User: How does a binder cover a patch where greasy and aromatic side chains lie among positive charges? That is the problem at this site on a PqqD family protein from Calditrichota.

The target sequence, possibly one domain of the protein: MAATHEQRGRSFLAQRPQWNRKWEKGENGLTVILVPKFGNHLLGRWLMARLRNPYYRLRLDEIGSFVWEHCSGDLSVQEIGARLGQRFGDTVEPVYERLDLFLRSLERSKSIVWR

The starting design, an 82-residue minibinder: MKKKVYLIAKISESRYNVYSTELDEEEYKKYKMAVEEFNEEFDSIDFSEEFVEDLKMAFGVLKYLGSFSAEDSDFELIKIIE

Reply: It has to bury nonpolar surface while leaving charged groups with water or a partner. The starting design uses two helices and the loop between them. These meet the target's Phe38, Leu43, Trp46, Leu47, Leu51 and Tyr56, and form salt bridges with its Lys37, Arg108 and Lys110. Every effect described here rests on how a model rates a predicted interface, so structures and outcomes alike are computed, not measured.

User: What do M57E and A58I do in the second helix?

Reply: Together they are predicted to be advantageous, and this variant becomes the parent sequence. Glu57 keeps methionine's contact with target Leu51 and adds a salt bridge and a backbone hydrogen bond to target Arg52. Ala58 only grazes the target's Trp46, Leu47 and Arg50, whereas Ile58 rests against all three and Leu51. Charge pairing and fuller packing may both contribute.

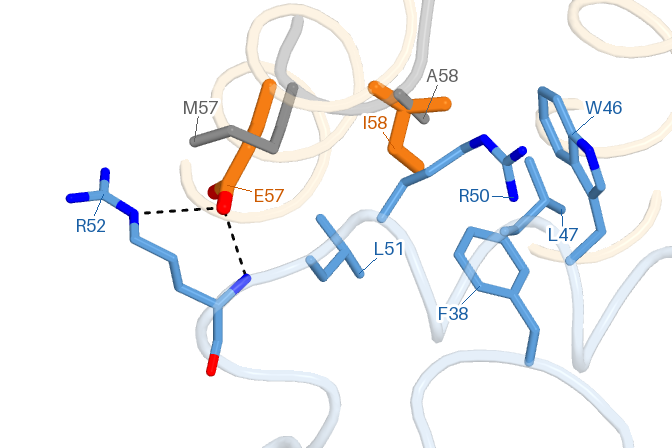
A58I and M57E, with old side chains gray, new ones orange, and target residues including Trp46, Leu51 and Arg52 blue. Dashes in these pictures mark polar contacts in a single prediction; the discussion ignores those that don't recur across predictions.

User: What about K30L with E50D?

Reply: This variant underperforms the parent sequence in silico. In the first helix, Leu30 keeps lysine's contact with target Trp46 but loses Leu43. In the second, Asp50 loses glutamate's salt bridge to target Lys37 and hardly reaches Tyr56. Aspartate may be too short, though either change could be responsible.

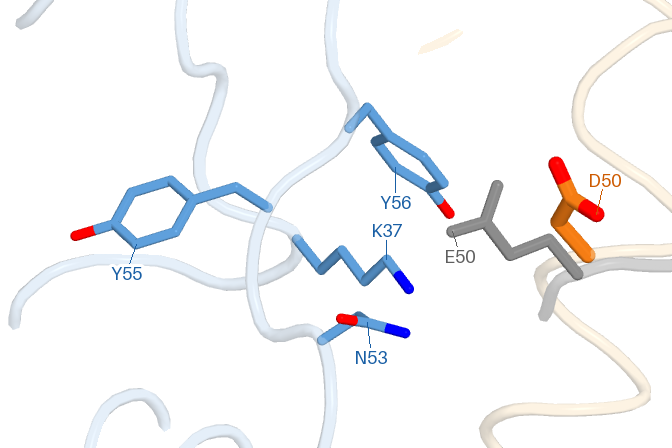
E50D beside target Lys37 and Tyr56.

User: And D54H, one turn further along?

Reply: It is predicted to be severely damaging. Binder Asp54 lies against target Leu51 and pairs with Lys37, while the histidine variant cannot be placed on the target with confidence. A bulkier, mostly neutral ring is probably a poor partner for that lysine.

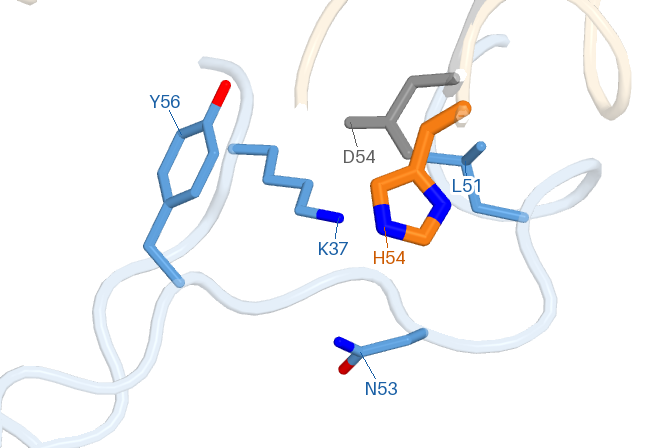
D54H laid onto the earlier design's pose, near target Lys37 and Leu51.

User: How does F38T fare in the binder's first helix?

Reply: It is expected to hurt. The binder's Phe38 only brushes target Tyr56, and threonine has similarly faint contact with the target's Phe38 and Tyr56. Binder Phe59 also loses target Trp46, but the local contacts offer little explanation.

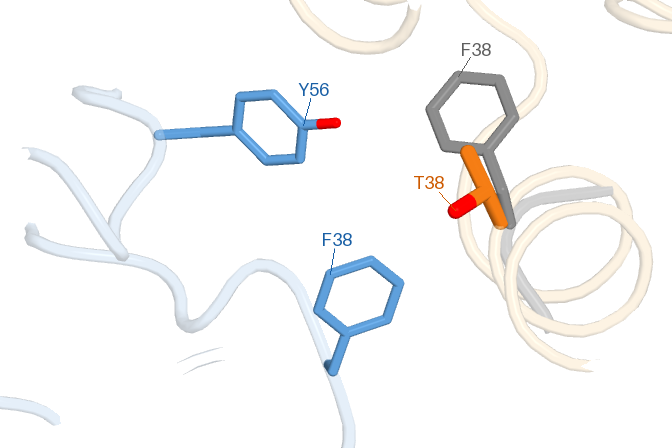
The binder's F38T with the target's Phe38 and Tyr56.

User: What happens with F47Y in the connecting loop?

Reply: The change is predicted to be tolerated, with no clear gain, so it is not kept. Binder Phe47 touches target Tyr56 and Leu58, and tyrosine retains only Tyr56. Preserving an aromatic ring there may be enough.

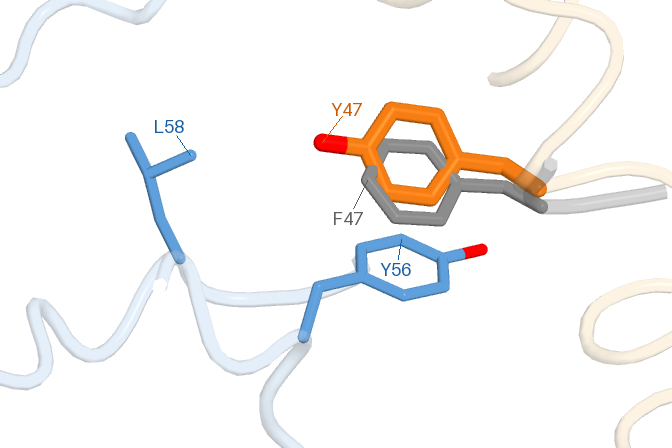
F47Y next to target Tyr56 and Leu58.

User: What if E50K reverses a charge?

Reply: That is expected to reduce affinity. Lys50 still leans on target Tyr56, but the salt bridge and packing with target Lys37 disappear, plausibly because two positive side chains avoid each other.

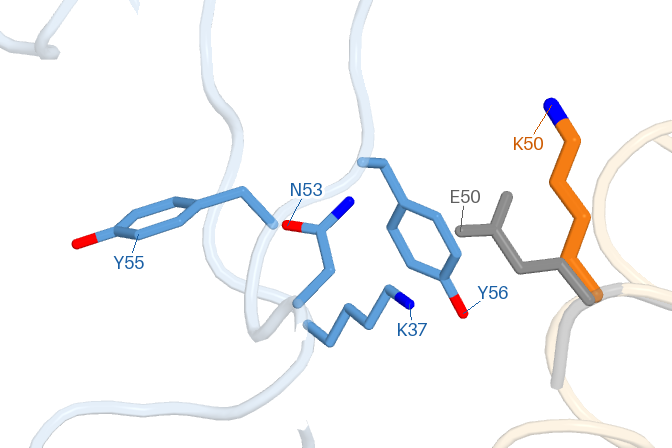
E50K with target Lys37 and Tyr56.

User: And E50Q combined with E57F?

Reply: The pair underperforms in silico. Gln50 keeps its packing but replaces the salt bridge to target Lys37 with a hydrogen bond. Phe57 gives up target Leu51 and Arg52 for Arg50. Binder Asp43 gains a salt bridge to target Arg108, which apparently cannot offset losing two others.

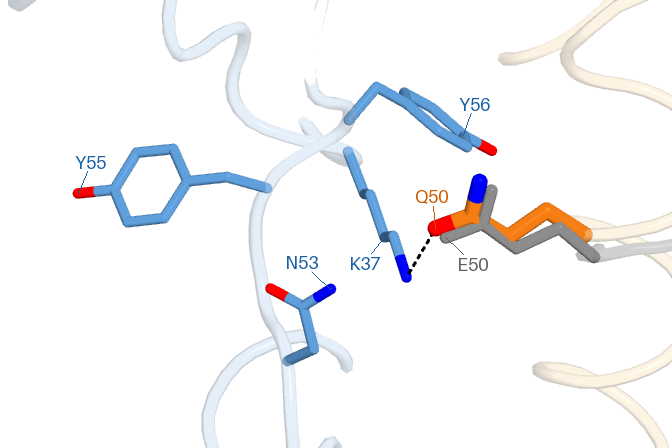
E50Q near target Lys37 and Tyr56.

User: Does S44T in the loop make a difference?

Reply: It is expected to help, and it joins the parent sequence. Neither serine nor threonine makes a lasting contact with the target, so the contacts do not explain this. The branched side chain might influence the loop's shape.

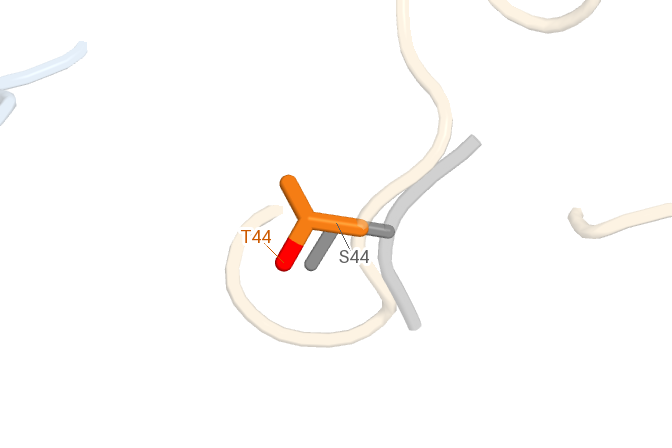
S44T, with no target residue close enough to be drawn.

User: What comes of F42H with I58A?

Reply: This variant is predicted to be highly damaging. In the parent sequence, loop residue Phe42 sits against target Val35 and Tyr56, and Ile58 covers target Trp46, Leu47, Arg50 and Leu51. No reliable arrangement emerges for the variant. Reducing nonpolar surface at two places is a likely cause, though their shares are unknown.

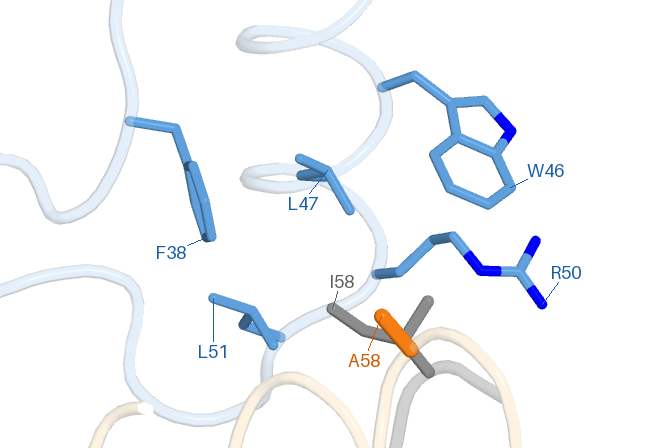
I58A amid target Trp46, Leu47, Arg50 and Leu51.

User: How about F42Y and E50P?

Reply: They are expected to reduce affinity sharply. Tyr42 keeps target Tyr56 and exchanges contact with Val35 for a hydrogen bond to the target's Pro36 backbone. Pro50 loses target Lys37 and scarcely meets Tyr56. Proline also lacks a backbone NH and may disturb the helix, but the tyrosine cannot be judged separately.

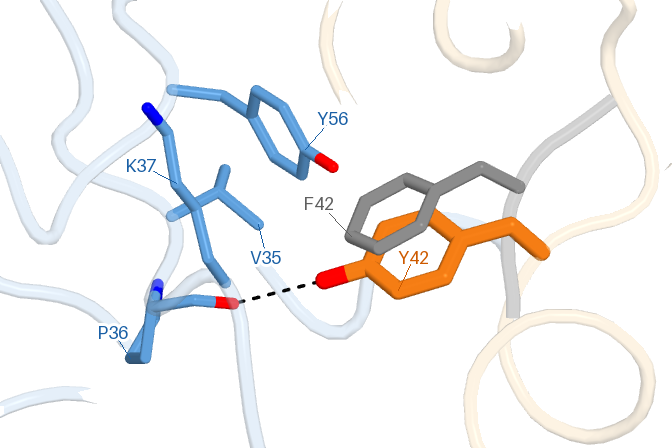
F42Y alongside target Val35, Pro36 and Tyr56.

User: E50D and D54E both preserve charge. What is the result?

Reply: The variant underperforms badly in silico. Binder Glu50 and Asp54 both pair with target Lys37, and with their lengths swapped the model finds no convincing placement. This suggests that the position of each carboxylate matters as well as its charge.

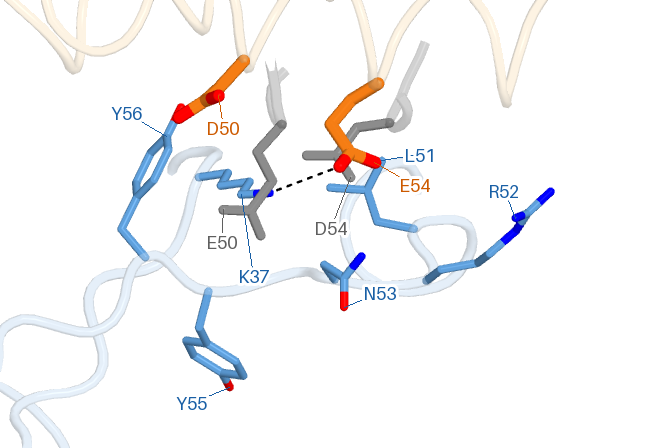
D54E and E50D with target Lys37, Leu51 and Tyr56.

User: What does F47Q do?

Reply: It is predicted to be damaging. Glutamine still contacts target Tyr56, as phenylalanine does, so no lost partner accounts for it. Since tyrosine is tolerated here, a broad aromatic face probably suits that surface better than a flexible amide.

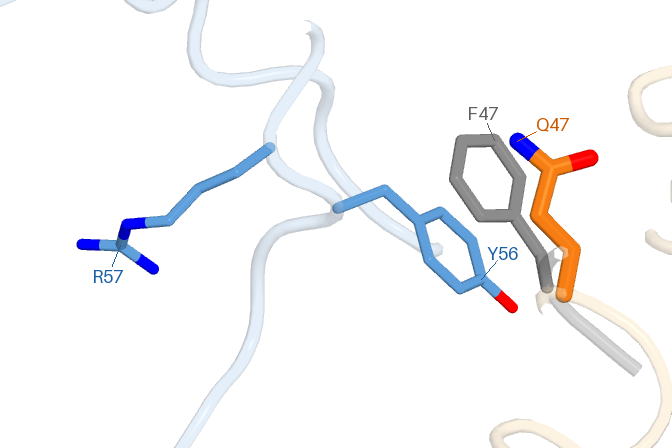
F47Q beside target Tyr56 and Arg57.

User: And E41M, at the end of the first helix?

Reply: This change is expected to enhance affinity and is carried forward. Glu41's salt bridge to target Lys110 gives way to methionine packing against target Tyr56 and Ser109. Binder Glu40 gains a backbone hydrogen bond to target Arg108, and binder Phe47 reaches target Arg57 and Leu58, although a few contacts elsewhere lapse. Nonpolar packing may be worth more here than an ion pair that competes with water.

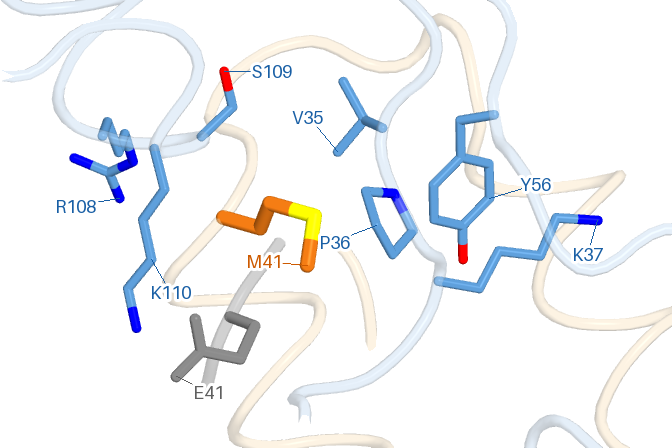
E41M among target Tyr56, Arg108, Ser109 and Lys110.

User: What follows from E50I with I58M?

Reply: They are expected to hurt considerably. Ile50 retains target Tyr56 but cannot pair with Lys37. Met58 keeps most of isoleucine's partners but loses target Trp46, and binder Met41 shifts from target Tyr56 to Lys37. The missing salt bridge fits the other results at position 50, though it is not isolated here.

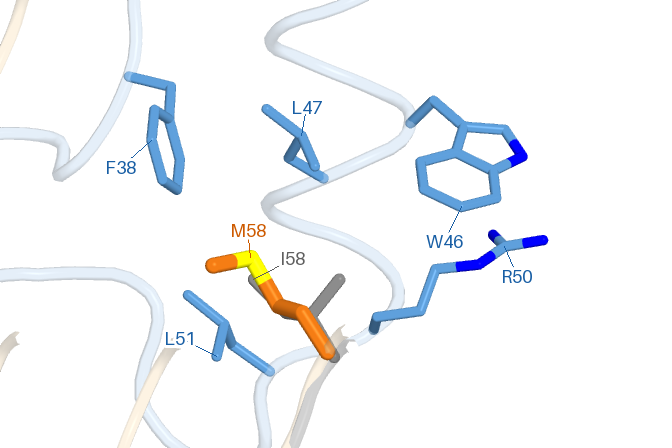
I58M with target Phe38, Trp46, Leu47 and Leu51.

User: And F38V together with I58F?

Reply: The combination is predicted to be very damaging. In the parent sequence, binder Phe38 now rests on target Tyr56, and Ile58 nestles among five target residues, including the target's own Phe38. The variant has no trustworthy modelled position. Valine could leave a gap, or the new ring could crowd its neighbours.

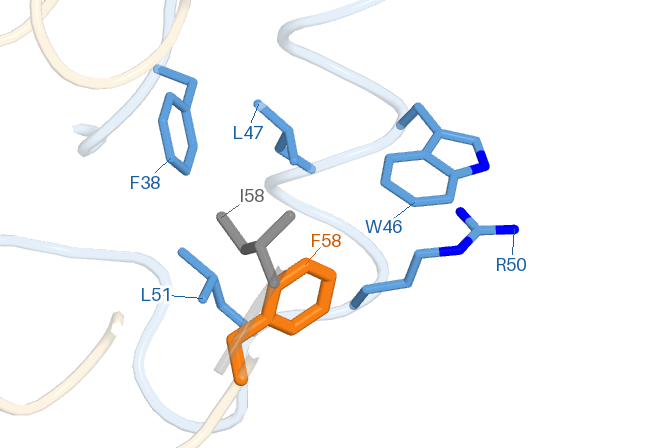
I58F near target Phe38, Trp46, Leu47 and Leu51.

User: What about M33A and L62M?

Reply: This variant outperforms the parent sequence in silico and replaces it. In the first helix, Met33 lies against target His41 and Leu43, while alanine just skims Leu43. Binder Glu37 loses a hydrogen bond to target His41 and regains contact with target Phe38. Loop position 62 has no persistent target contact either way. These contacts do not show why the pair helps, or which change matters.

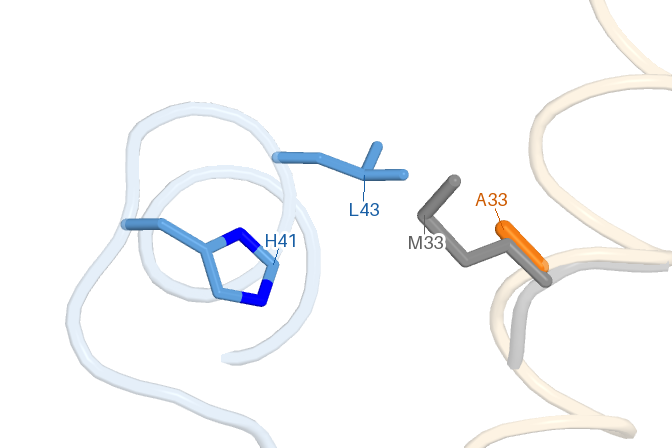
M33A next to target His41 and Leu43.

User: How do F38Y and F51L fare?

Reply: They underperform by a wide margin in silico. Tyr38 keeps the contact with target Tyr56. In the second helix, however, Leu51 loses phenylalanine's hold on target Phe38, and binder Ile58 loses that partner too. Uncovering this target ring may be the cost, although the added hydroxyl could also contribute.

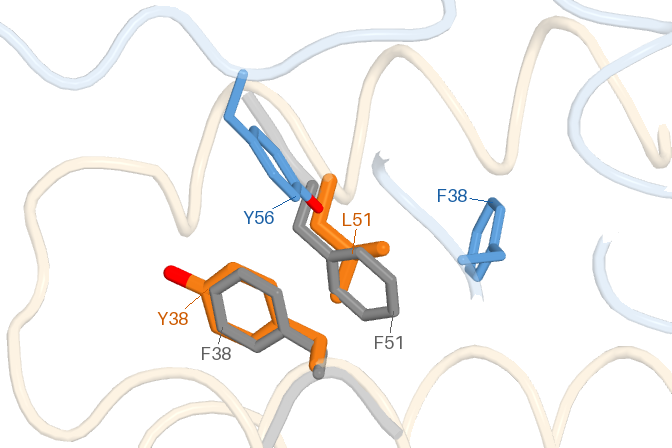
The binder's F51L and F38Y with target Phe38 and Tyr56.

User: What is the effect of A33L with E57F?

Reply: The pair is expected to reduce affinity greatly. Leu33 restores packing against target His41 and Leu43. Phe57 lies along target Arg50, Leu51 and Arg52 but lacks glutamate's salt bridge and hydrogen bond. Binder Met41 also loses target Tyr56, and binder Phe51 loses target Phe38, so the added bulk may unsettle the wider interface.

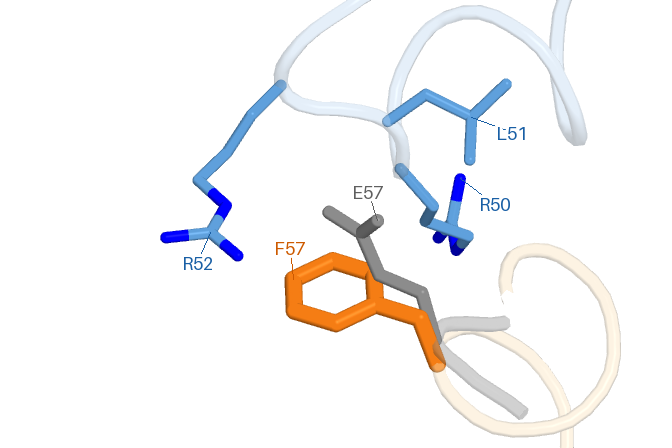
E57F beside target Arg50, Leu51 and Arg52.

User: And F42D in the loop?

Reply: It is expected to hurt. Phe42 rests against target Tyr56, whereas aspartate makes only glancing contact with target Arg108. Nearby, binder Glu40 and Asp43 lose their contacts with that arginine, and Met41 loses target Ser109. The ring probably helps seat this whole stretch.

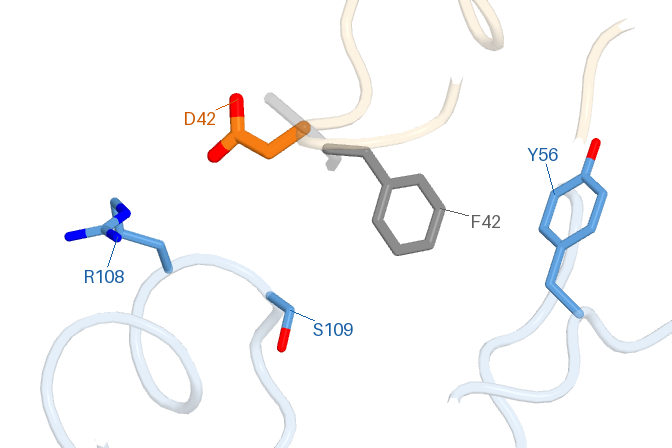
F42D with target Tyr56, Arg108 and Ser109.

User: Which design is best overall, and what does this target want from a binder?

Reply: The best carries M33A, E41M, S44T, M57E, A58I and L62M, and it far outperforms the starting design in silico, with a confidently predicted interface.

Its sequence: MKKKVYLIAKISESRYNVYSTELDEEEYKKYKAAVEEFNEMFDTIDFSEEFVEDLKEIFGVMKYLGSFSAEDSDFELIKIIE

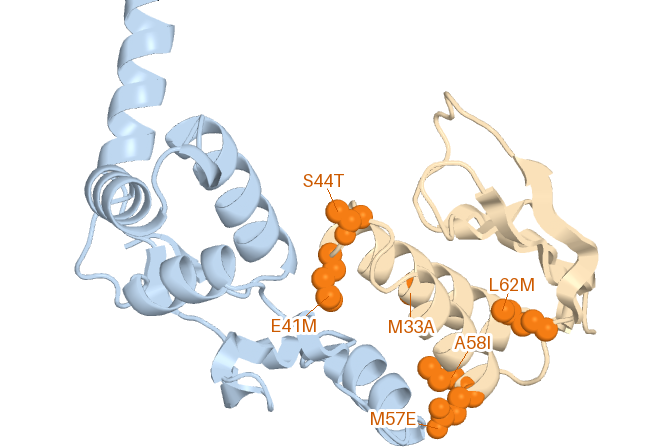
The whole final complex, with the target pale blue, the binder pale orange, and side chains that differ from the start as orange spheres.

The predictions favor well-placed acids beside close nonpolar packing. On the binder's second helix, Glu50 and Asp54 share target Lys37, and Glu57 pairs with target Arg52. Binder Phe51 covers target Phe38, while the branched Ile58 fits among the target's Phe38, Trp46, Leu47, Arg50 and Leu51. The evidence for binder positions 51, 57 and 58 comes only from paired changes.

Around target Tyr56, the predictions favor phenylalanine at binder positions 38 and 42, methionine at 41, and phenylalanine or tyrosine at 47. Thr44, and Ala33 together with Met62, are also favored in the binder, for reasons the contacts leave open.

They argue against replacing those rings with small or polar side chains. They also disfavor every variant that removes, reverses or resizes one of the three acids, or replaces Ile58 with alanine, methionine or phenylalanine. A salt bridge is not always the preferred contact, however: at binder position 41, they favor a nonpolar side chain over the acid.